Researcher: The target is a Bacteroidota toxin: MANYKLTNKAVEDLSKIWNNTFEVWSEKQADKYYNELIYNCEEIGENPELGKNYEGISKQLLGMKANRHIIFYRTESENYVEITRILHERMDLKTRIKK

The starting nanobody, numbered sequentially, is: QVQLQESGGGLVQAGGSLRLSCAASGNIDLLNAMGWYRQAPGKEREFVAGINQGGSTKYADSVKGRFTISRDNAKNTVYLQMNSLKPEDTAVYYCAVVVIVRNTRALLRRYWGQGTQVTVSS

Modeller: Every structure and effect here comes from computational prediction, not measurement.

Researcher: The binder's CDR2 Asn52 contacts target Asn19, Phe22 and Glu23, while its CDR3 Arg110 salt-bridges target Glu27 and Asp31. Is Asn52His/Arg110Tyr a help, a hindrance or neither?

Modeller: A predicted hindrance, so the start remains the baseline. His52 keeps only target Asn19, and Tyr110 only target Asp31. Either loss could be responsible.

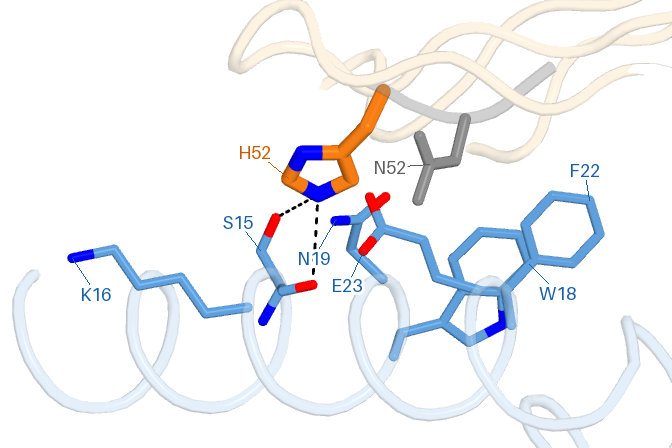
Asn52His near target Asn19, Phe22 and Glu23, with the old side chain gray, the new orange and target residues blue. Dashes in these pictures mark polar contacts in a single prediction; the discussion ignores those that don't recur across predictions.

Researcher: CDR3 Arg102 grazes target Asn8, Val11 and Glu12. How would Arg102Lys fare?

Modeller: Likely on par with the baseline. Lysine just brushes target Val11, suggesting a peripheral position.

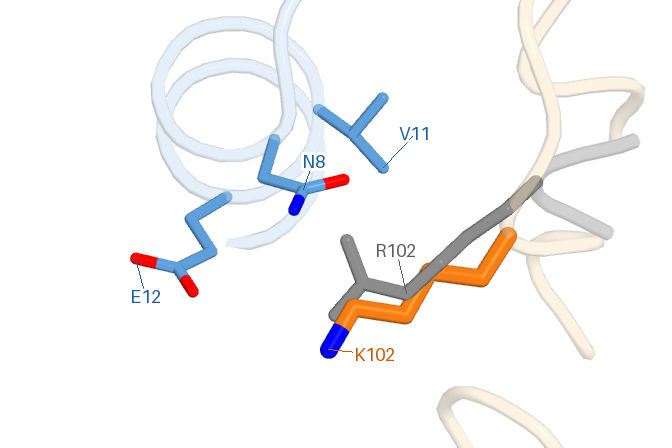
Arg102Lys near target Asn8, Val11 and Glu12.

Researcher: CDR2 Lys58 lies against target Phe22 and Glu23; CDR3 Ala106 contacts target Val11 and Tyr34. Does Lys58Arg/Arg102Ser/Ala106Ile enhance affinity?

Modeller: No, predicted affinity is greatly diminished. The mutant cannot be placed reliably, so contacts offer no explanation.

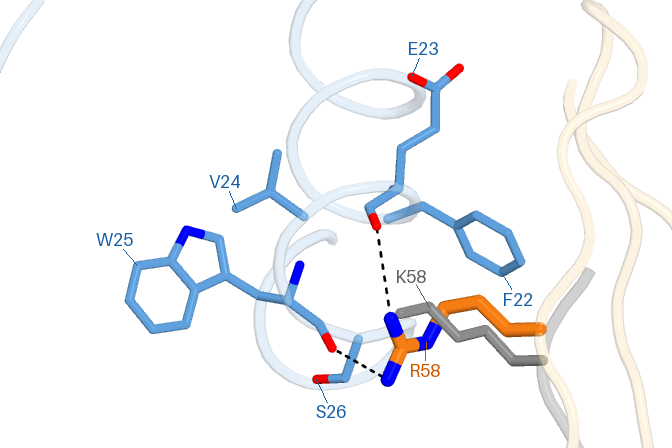
Lys58Arg near target Phe22 and Glu23.

Researcher: CDR2 Gly54 has no stable contact, and CDR3 Arg105 rests on target Ala2 and Tyr4. Does Gly54Arg/Arg105Gly leave affinity unchanged?

Modeller: No, predicted affinity increases, making this the baseline. Arg54 hydrogen-bonds to target Asn20 and salt-bridges target Glu23, while Gly105's backbone bonds to target Tyr4. Charge pairing, loop flexibility or both may help.

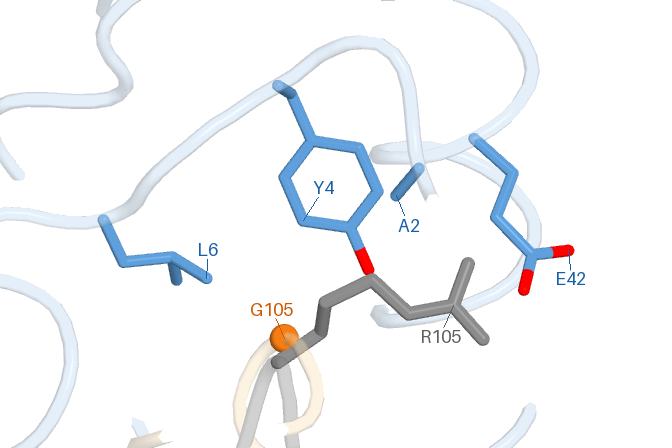
Arg105Gly near target Ala2 and Tyr4.

Researcher: In CDR2, Gly50 skims target Phe22 and Ser56 touches target Glu23. Does binding rise with Gly50Ala/Ser56Ala/Gly105Asn?

Modeller: No, predicted binding stays flat. Ala50, Ala56 and Asn105 rest against target Phe22, Glu23 and Tyr4 respectively. Added packing may offset the lost backbone bond.

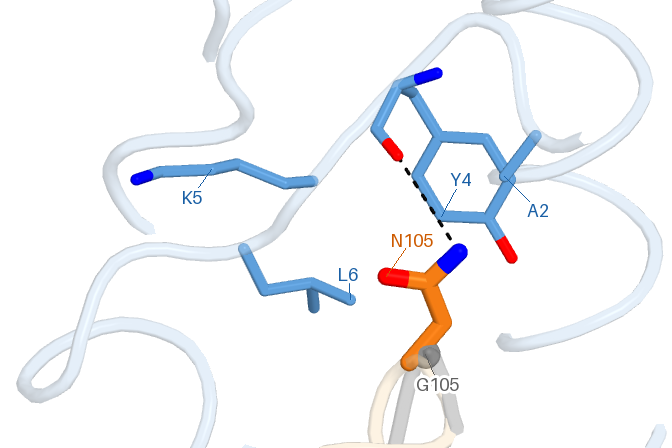
Gly105Asn near target Tyr4.

Researcher: Does Arg110Tyr alone, replacing the salt bridges to target Glu27 and Asp31, bring stronger binding?

Modeller: No, modelled binding matches the baseline. Tyrosine packs against and hydrogen-bonds to both acids, apparently compensating for the missing charge.

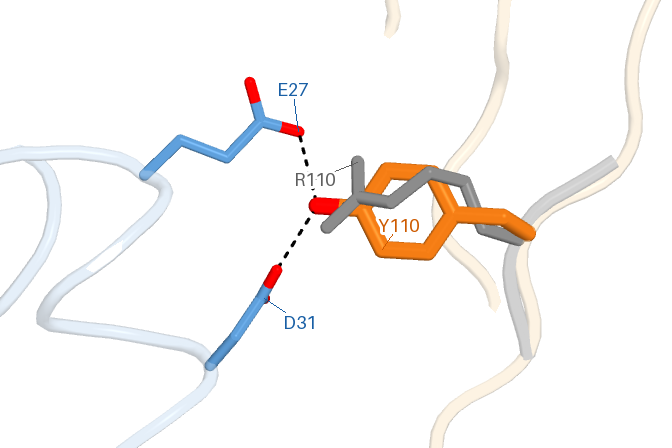
Arg110Tyr near target Glu27 and Asp31.

Researcher: CDR3 Leu108 nestles against target Trp18, Asp31 and Tyr34. What is your verdict on Leu108Lys?

Modeller: A hindrance, by prediction. Lysine gains a salt bridge to target Asp31 but loses target Trp18. This aromatic patch probably prefers a nonpolar partner.

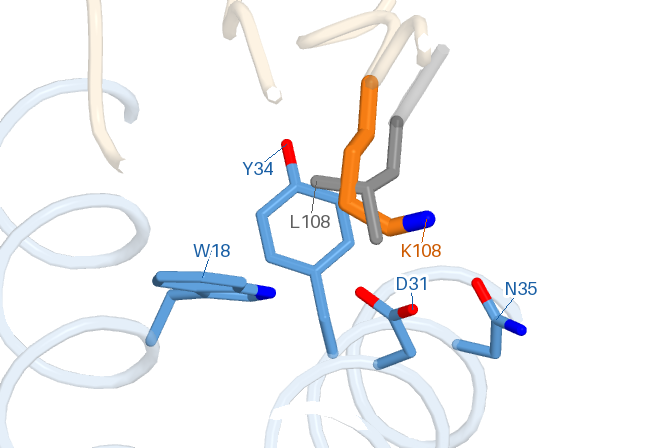
Leu108Lys near target Trp18, Asp31 and Tyr34.

Researcher: CDR1 Leu30 grazes target Val11 and Ser15, CDR2 Gln53 contacts target Ser15 and Asn19, and CDR3 Val98 meets target Trp18. How would Leu30Gly/Gln53Ser/Val98Asn fare?

Modeller: Likely level with the baseline. Gly30 makes no lasting contact, Ser53 hydrogen-bonds to target Asn19, and Asn98 hardly reaches the target. Binder Asn32 and Asn52 lose hydrogen bonds, so the contacts don't readily explain the tie.

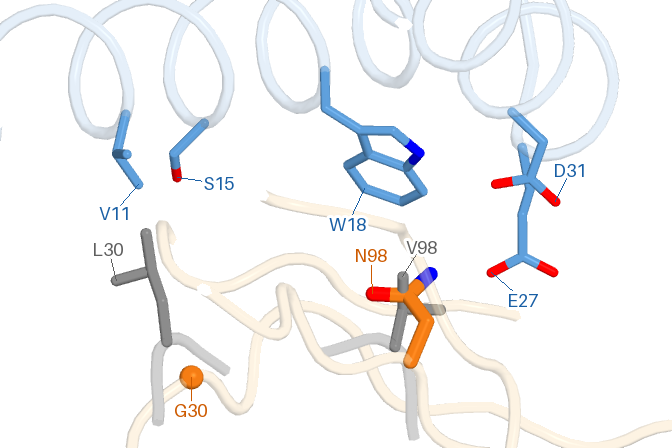
Val98Asn and Leu30Gly near target Val11, Ser15 and Trp18.

Researcher: Binder Asn52 hydrogen-bonds to target Asn19 and Glu23, and Arg110 retains its salt bridges. Does Asn52Ala/Arg110Asn show enhanced affinity?

Modeller: No, computed affinity is sharply diminished. Ala52 only touches target Asn19, and Asn110 scarcely reaches the target's acids. Both may be too short to sustain the polar contacts.

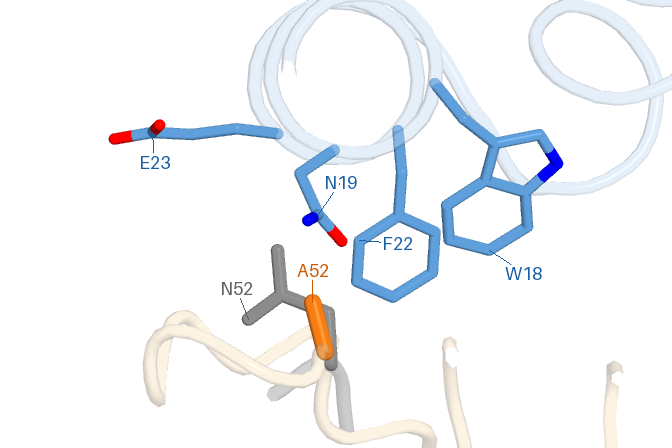
Asn52Ala near target Asn19, Phe22 and Glu23.

Researcher: Binder Ser56 sits against target Glu23. Does Ser56Lys leave affinity intact?

Modeller: Yes, predicted affinity is intact. Lysine touches the same residue without forming a salt bridge, so its charge seems to add little.

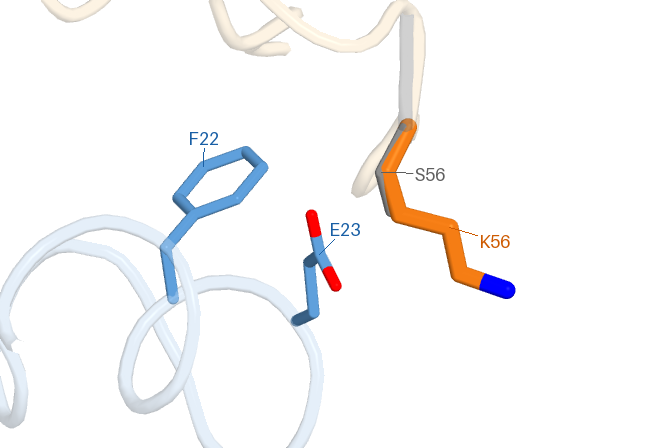
Ser56Lys near target Phe22 and Glu23.

Researcher: CDR1 Asn32 hydrogen-bonds to target Ser15 and touches target Trp18; binder Arg54 holds target Asn20 and Glu23. Does binding rise after Asn32Asp/Arg54Leu?

Modeller: No, predicted binding falls steeply. Asp32 keeps both partners but loses a bond to the target backbone, and Leu54 only touches target Asn19. Removing a salt bridge while adding negative charge plausibly suits this acidic surface poorly.

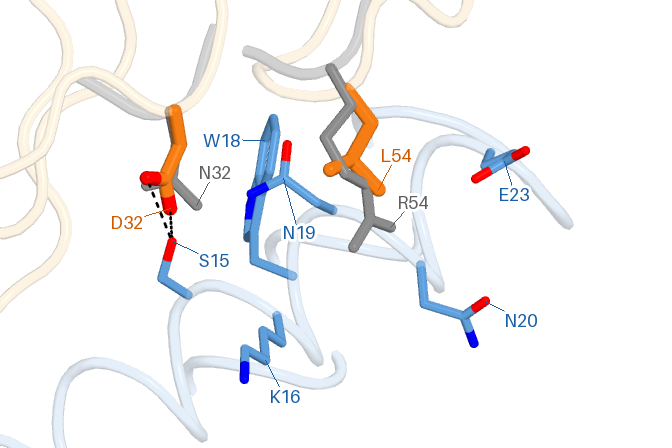
Asn32Asp/Arg54Leu near target Ser15, Trp18, Asn19 and Glu23.

Researcher: CDR2 Ile51 brushes target Phe22, while binder Val98 and Arg110 meet target Trp18 and the acid pair respectively. Does Ile51Arg/Val98Asp/Arg110Tyr strengthen binding?

Modeller: No, modelled binding weakens greatly. Arg51 and Asp98 make only glancing contact, and Tyr110 has no stable partner. Asp98 may repel target Glu27 and Asp31, though Arg51 could also disturb the nanobody's fold.

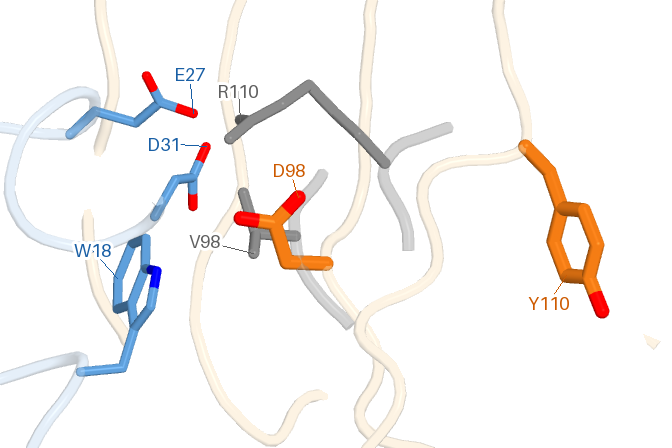
Val98Asp and Arg110Tyr near target Trp18, Glu27 and Asp31.

Researcher: Binder Asn32 and Gln53 both bond to target Ser15, and Leu108 covers the target's aromatic patch. Does Asn32Ser/Gln53Leu/Leu108Gly help, hinder or neither?

Modeller: It is predicted to hinder severely. No dependable bound arrangement emerges. Losing Leu108's packing is one possible cause, but it isn't isolated.

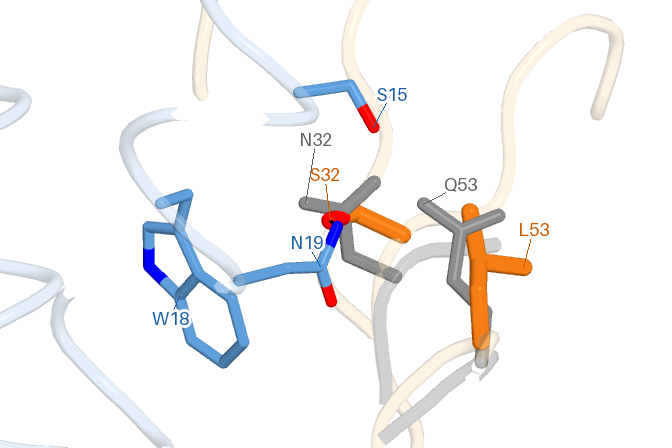
Asn32Ser and Gln53Leu near target Ser15, Trp18 and Asn19.

Researcher: Binder Ala106 bonds through its backbone to target Tyr34, with Gln53 and Arg110 engaged as before. How would Gln53Ser/Ala106Gly/Arg110Tyr fare?

Modeller: Likely on par with the baseline. Gly106 keeps that bond, which needs no side chain. Ser53 bonds to target Asn19 and Tyr110 to both target acids, apparently adequate replacements.

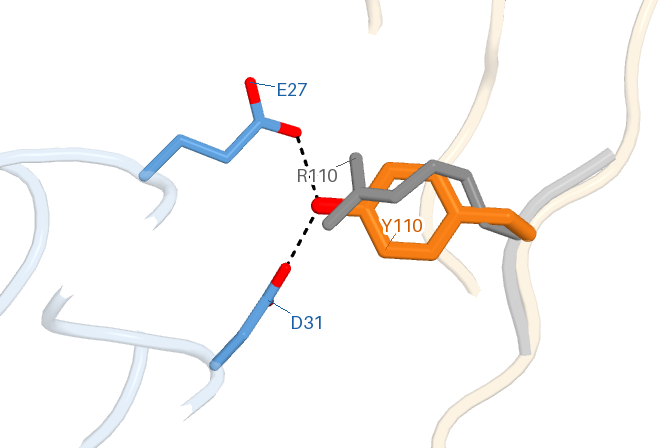
Arg110Tyr beside target Glu27 and Asp31.

Researcher: Returning to the leucine against target Trp18, Asp31 and Tyr34, does Leu108Gln enhance affinity?

Modeller: No, expected affinity is diminished, although glutamine hydrogen-bonds to target Trp18 and Asp31. As with lysine, polar contacts seem a poor exchange for hydrophobic packing.

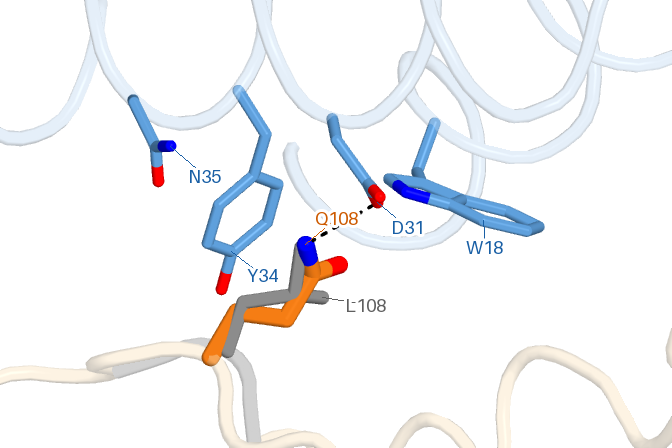
Leu108Gln near target Trp18, Asp31 and Tyr34.

Researcher: Binder Val98 leans on target Trp18. Does Val98Asn alone leave affinity unchanged?

Modeller: No, predicted affinity increases, and this becomes the baseline. Asn98 keeps that packing and hydrogen-bonds to target Glu27 and Asp31, probably benefiting from an amide that donates bonds without charge repulsion. Those bonds are absent alongside Leu30Gly/Gln53Ser, so companion mutations can mask a gain.

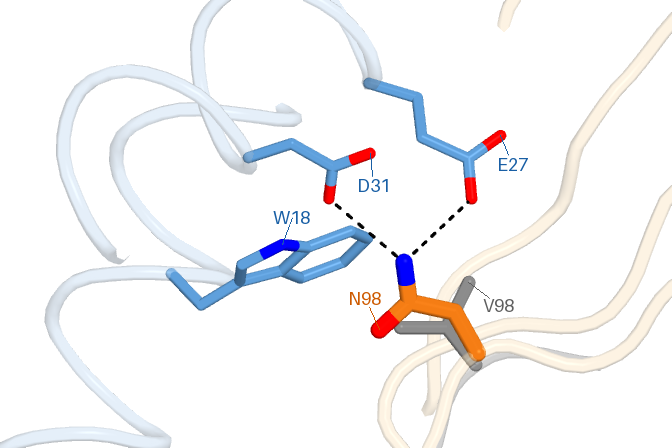
Val98Asn near target Trp18, Glu27 and Asp31.

Researcher: Binder Asn32 now just rests on target Trp18, CDR3 Leu107 grazes target Ile38, and Arg110 bridges the target's acids. Does binding rise after Asn32Leu/Leu107Lys/Arg110Tyr?

Modeller: Yes, predicted binding rises, giving a new baseline. Leu32 lies against target Ser15 and Trp18, Lys107 salt-bridges target Glu42, and Tyr110 bonds to both acids, though Asn98 loses target Trp18 and Glu27. Arg110Tyr alone is neutral on an earlier baseline, which points toward the other two without settling the credit.

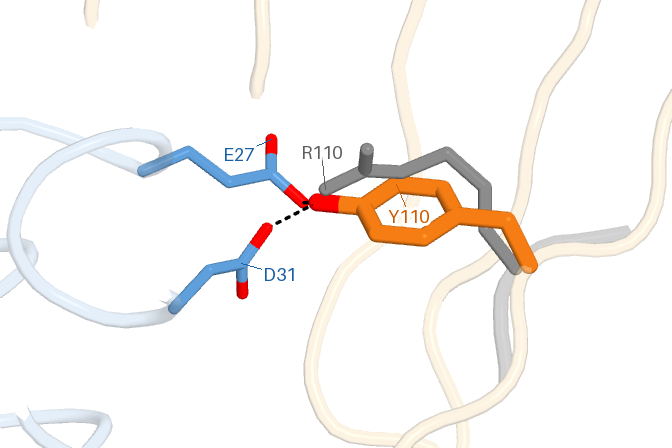
Arg110Tyr with target Glu27 and Asp31.

Researcher: Binder Ser56 still touches target Glu23. Does Ser56Asn bring stronger binding?

Modeller: No, computed binding matches the baseline. Asparagine makes the same contact, as alanine and lysine do, suggesting a tolerant position.

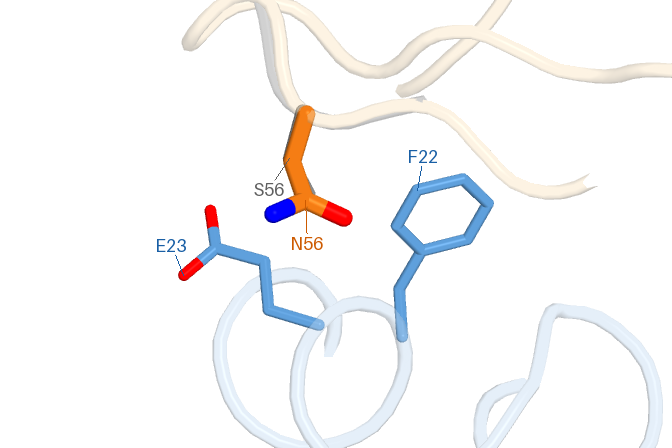
Ser56Asn near target Phe22 and Glu23.

Researcher: Which design is best overall?

Modeller: The one carrying Asn32Leu/Gly54Arg/Val98Asn/Arg105Gly/Leu107Lys/Arg110Tyr, predicted to be far better than the start, with a confidently modelled interface: QVQLQESGGGLVQAGGSLRLSCAASGNIDLLLAMGWYRQAPGKEREFVAGINQRGSTKYADSVKGRFTISRDNAKNTVYLQMNSLKPEDTAVYYCAVNVIVRNTGAKLRYYWGQGTQVTVSS

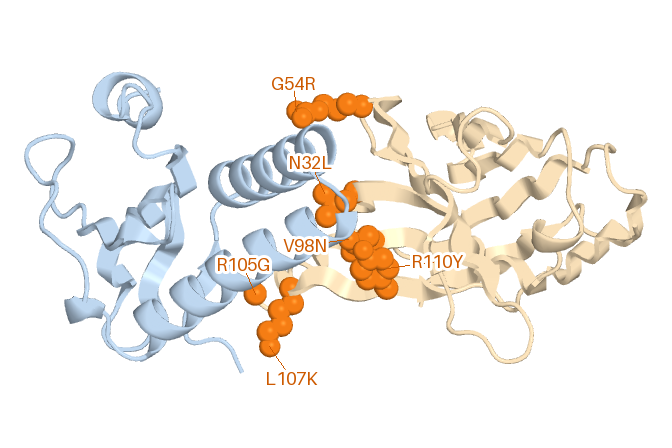
The final complex, with the target pale blue, the binder pale orange and mutated side chains as orange spheres.

Researcher: What does this target want from a binder?

Modeller: The predictions favor nonpolar packing around target Trp18 and Tyr34, supplied by binder Leu32, Ala33, Ile100 and Leu108. Around that, they favor hydrogen-bond donors or positive charges facing the target's acids: Asn52 and Arg54 at target Glu23, Asn98 at target Asp31, tyrosine or arginine at 110 by target Glu27 and Asp31, and Lys107 at target Glu42. Binder Lys58 covers target Phe22, and small residues at binder 105 and 106 provide backbone bonds.

Single mutations support Asn98 and Leu108 most directly, while most other preferences rest on combined changes or contacts alone. Binder position 56 tolerates variety. The predictions disfavor polar replacements for Leu108 and, less certainly, acids at binder 32 or 98 and shortening 52 and 110 together.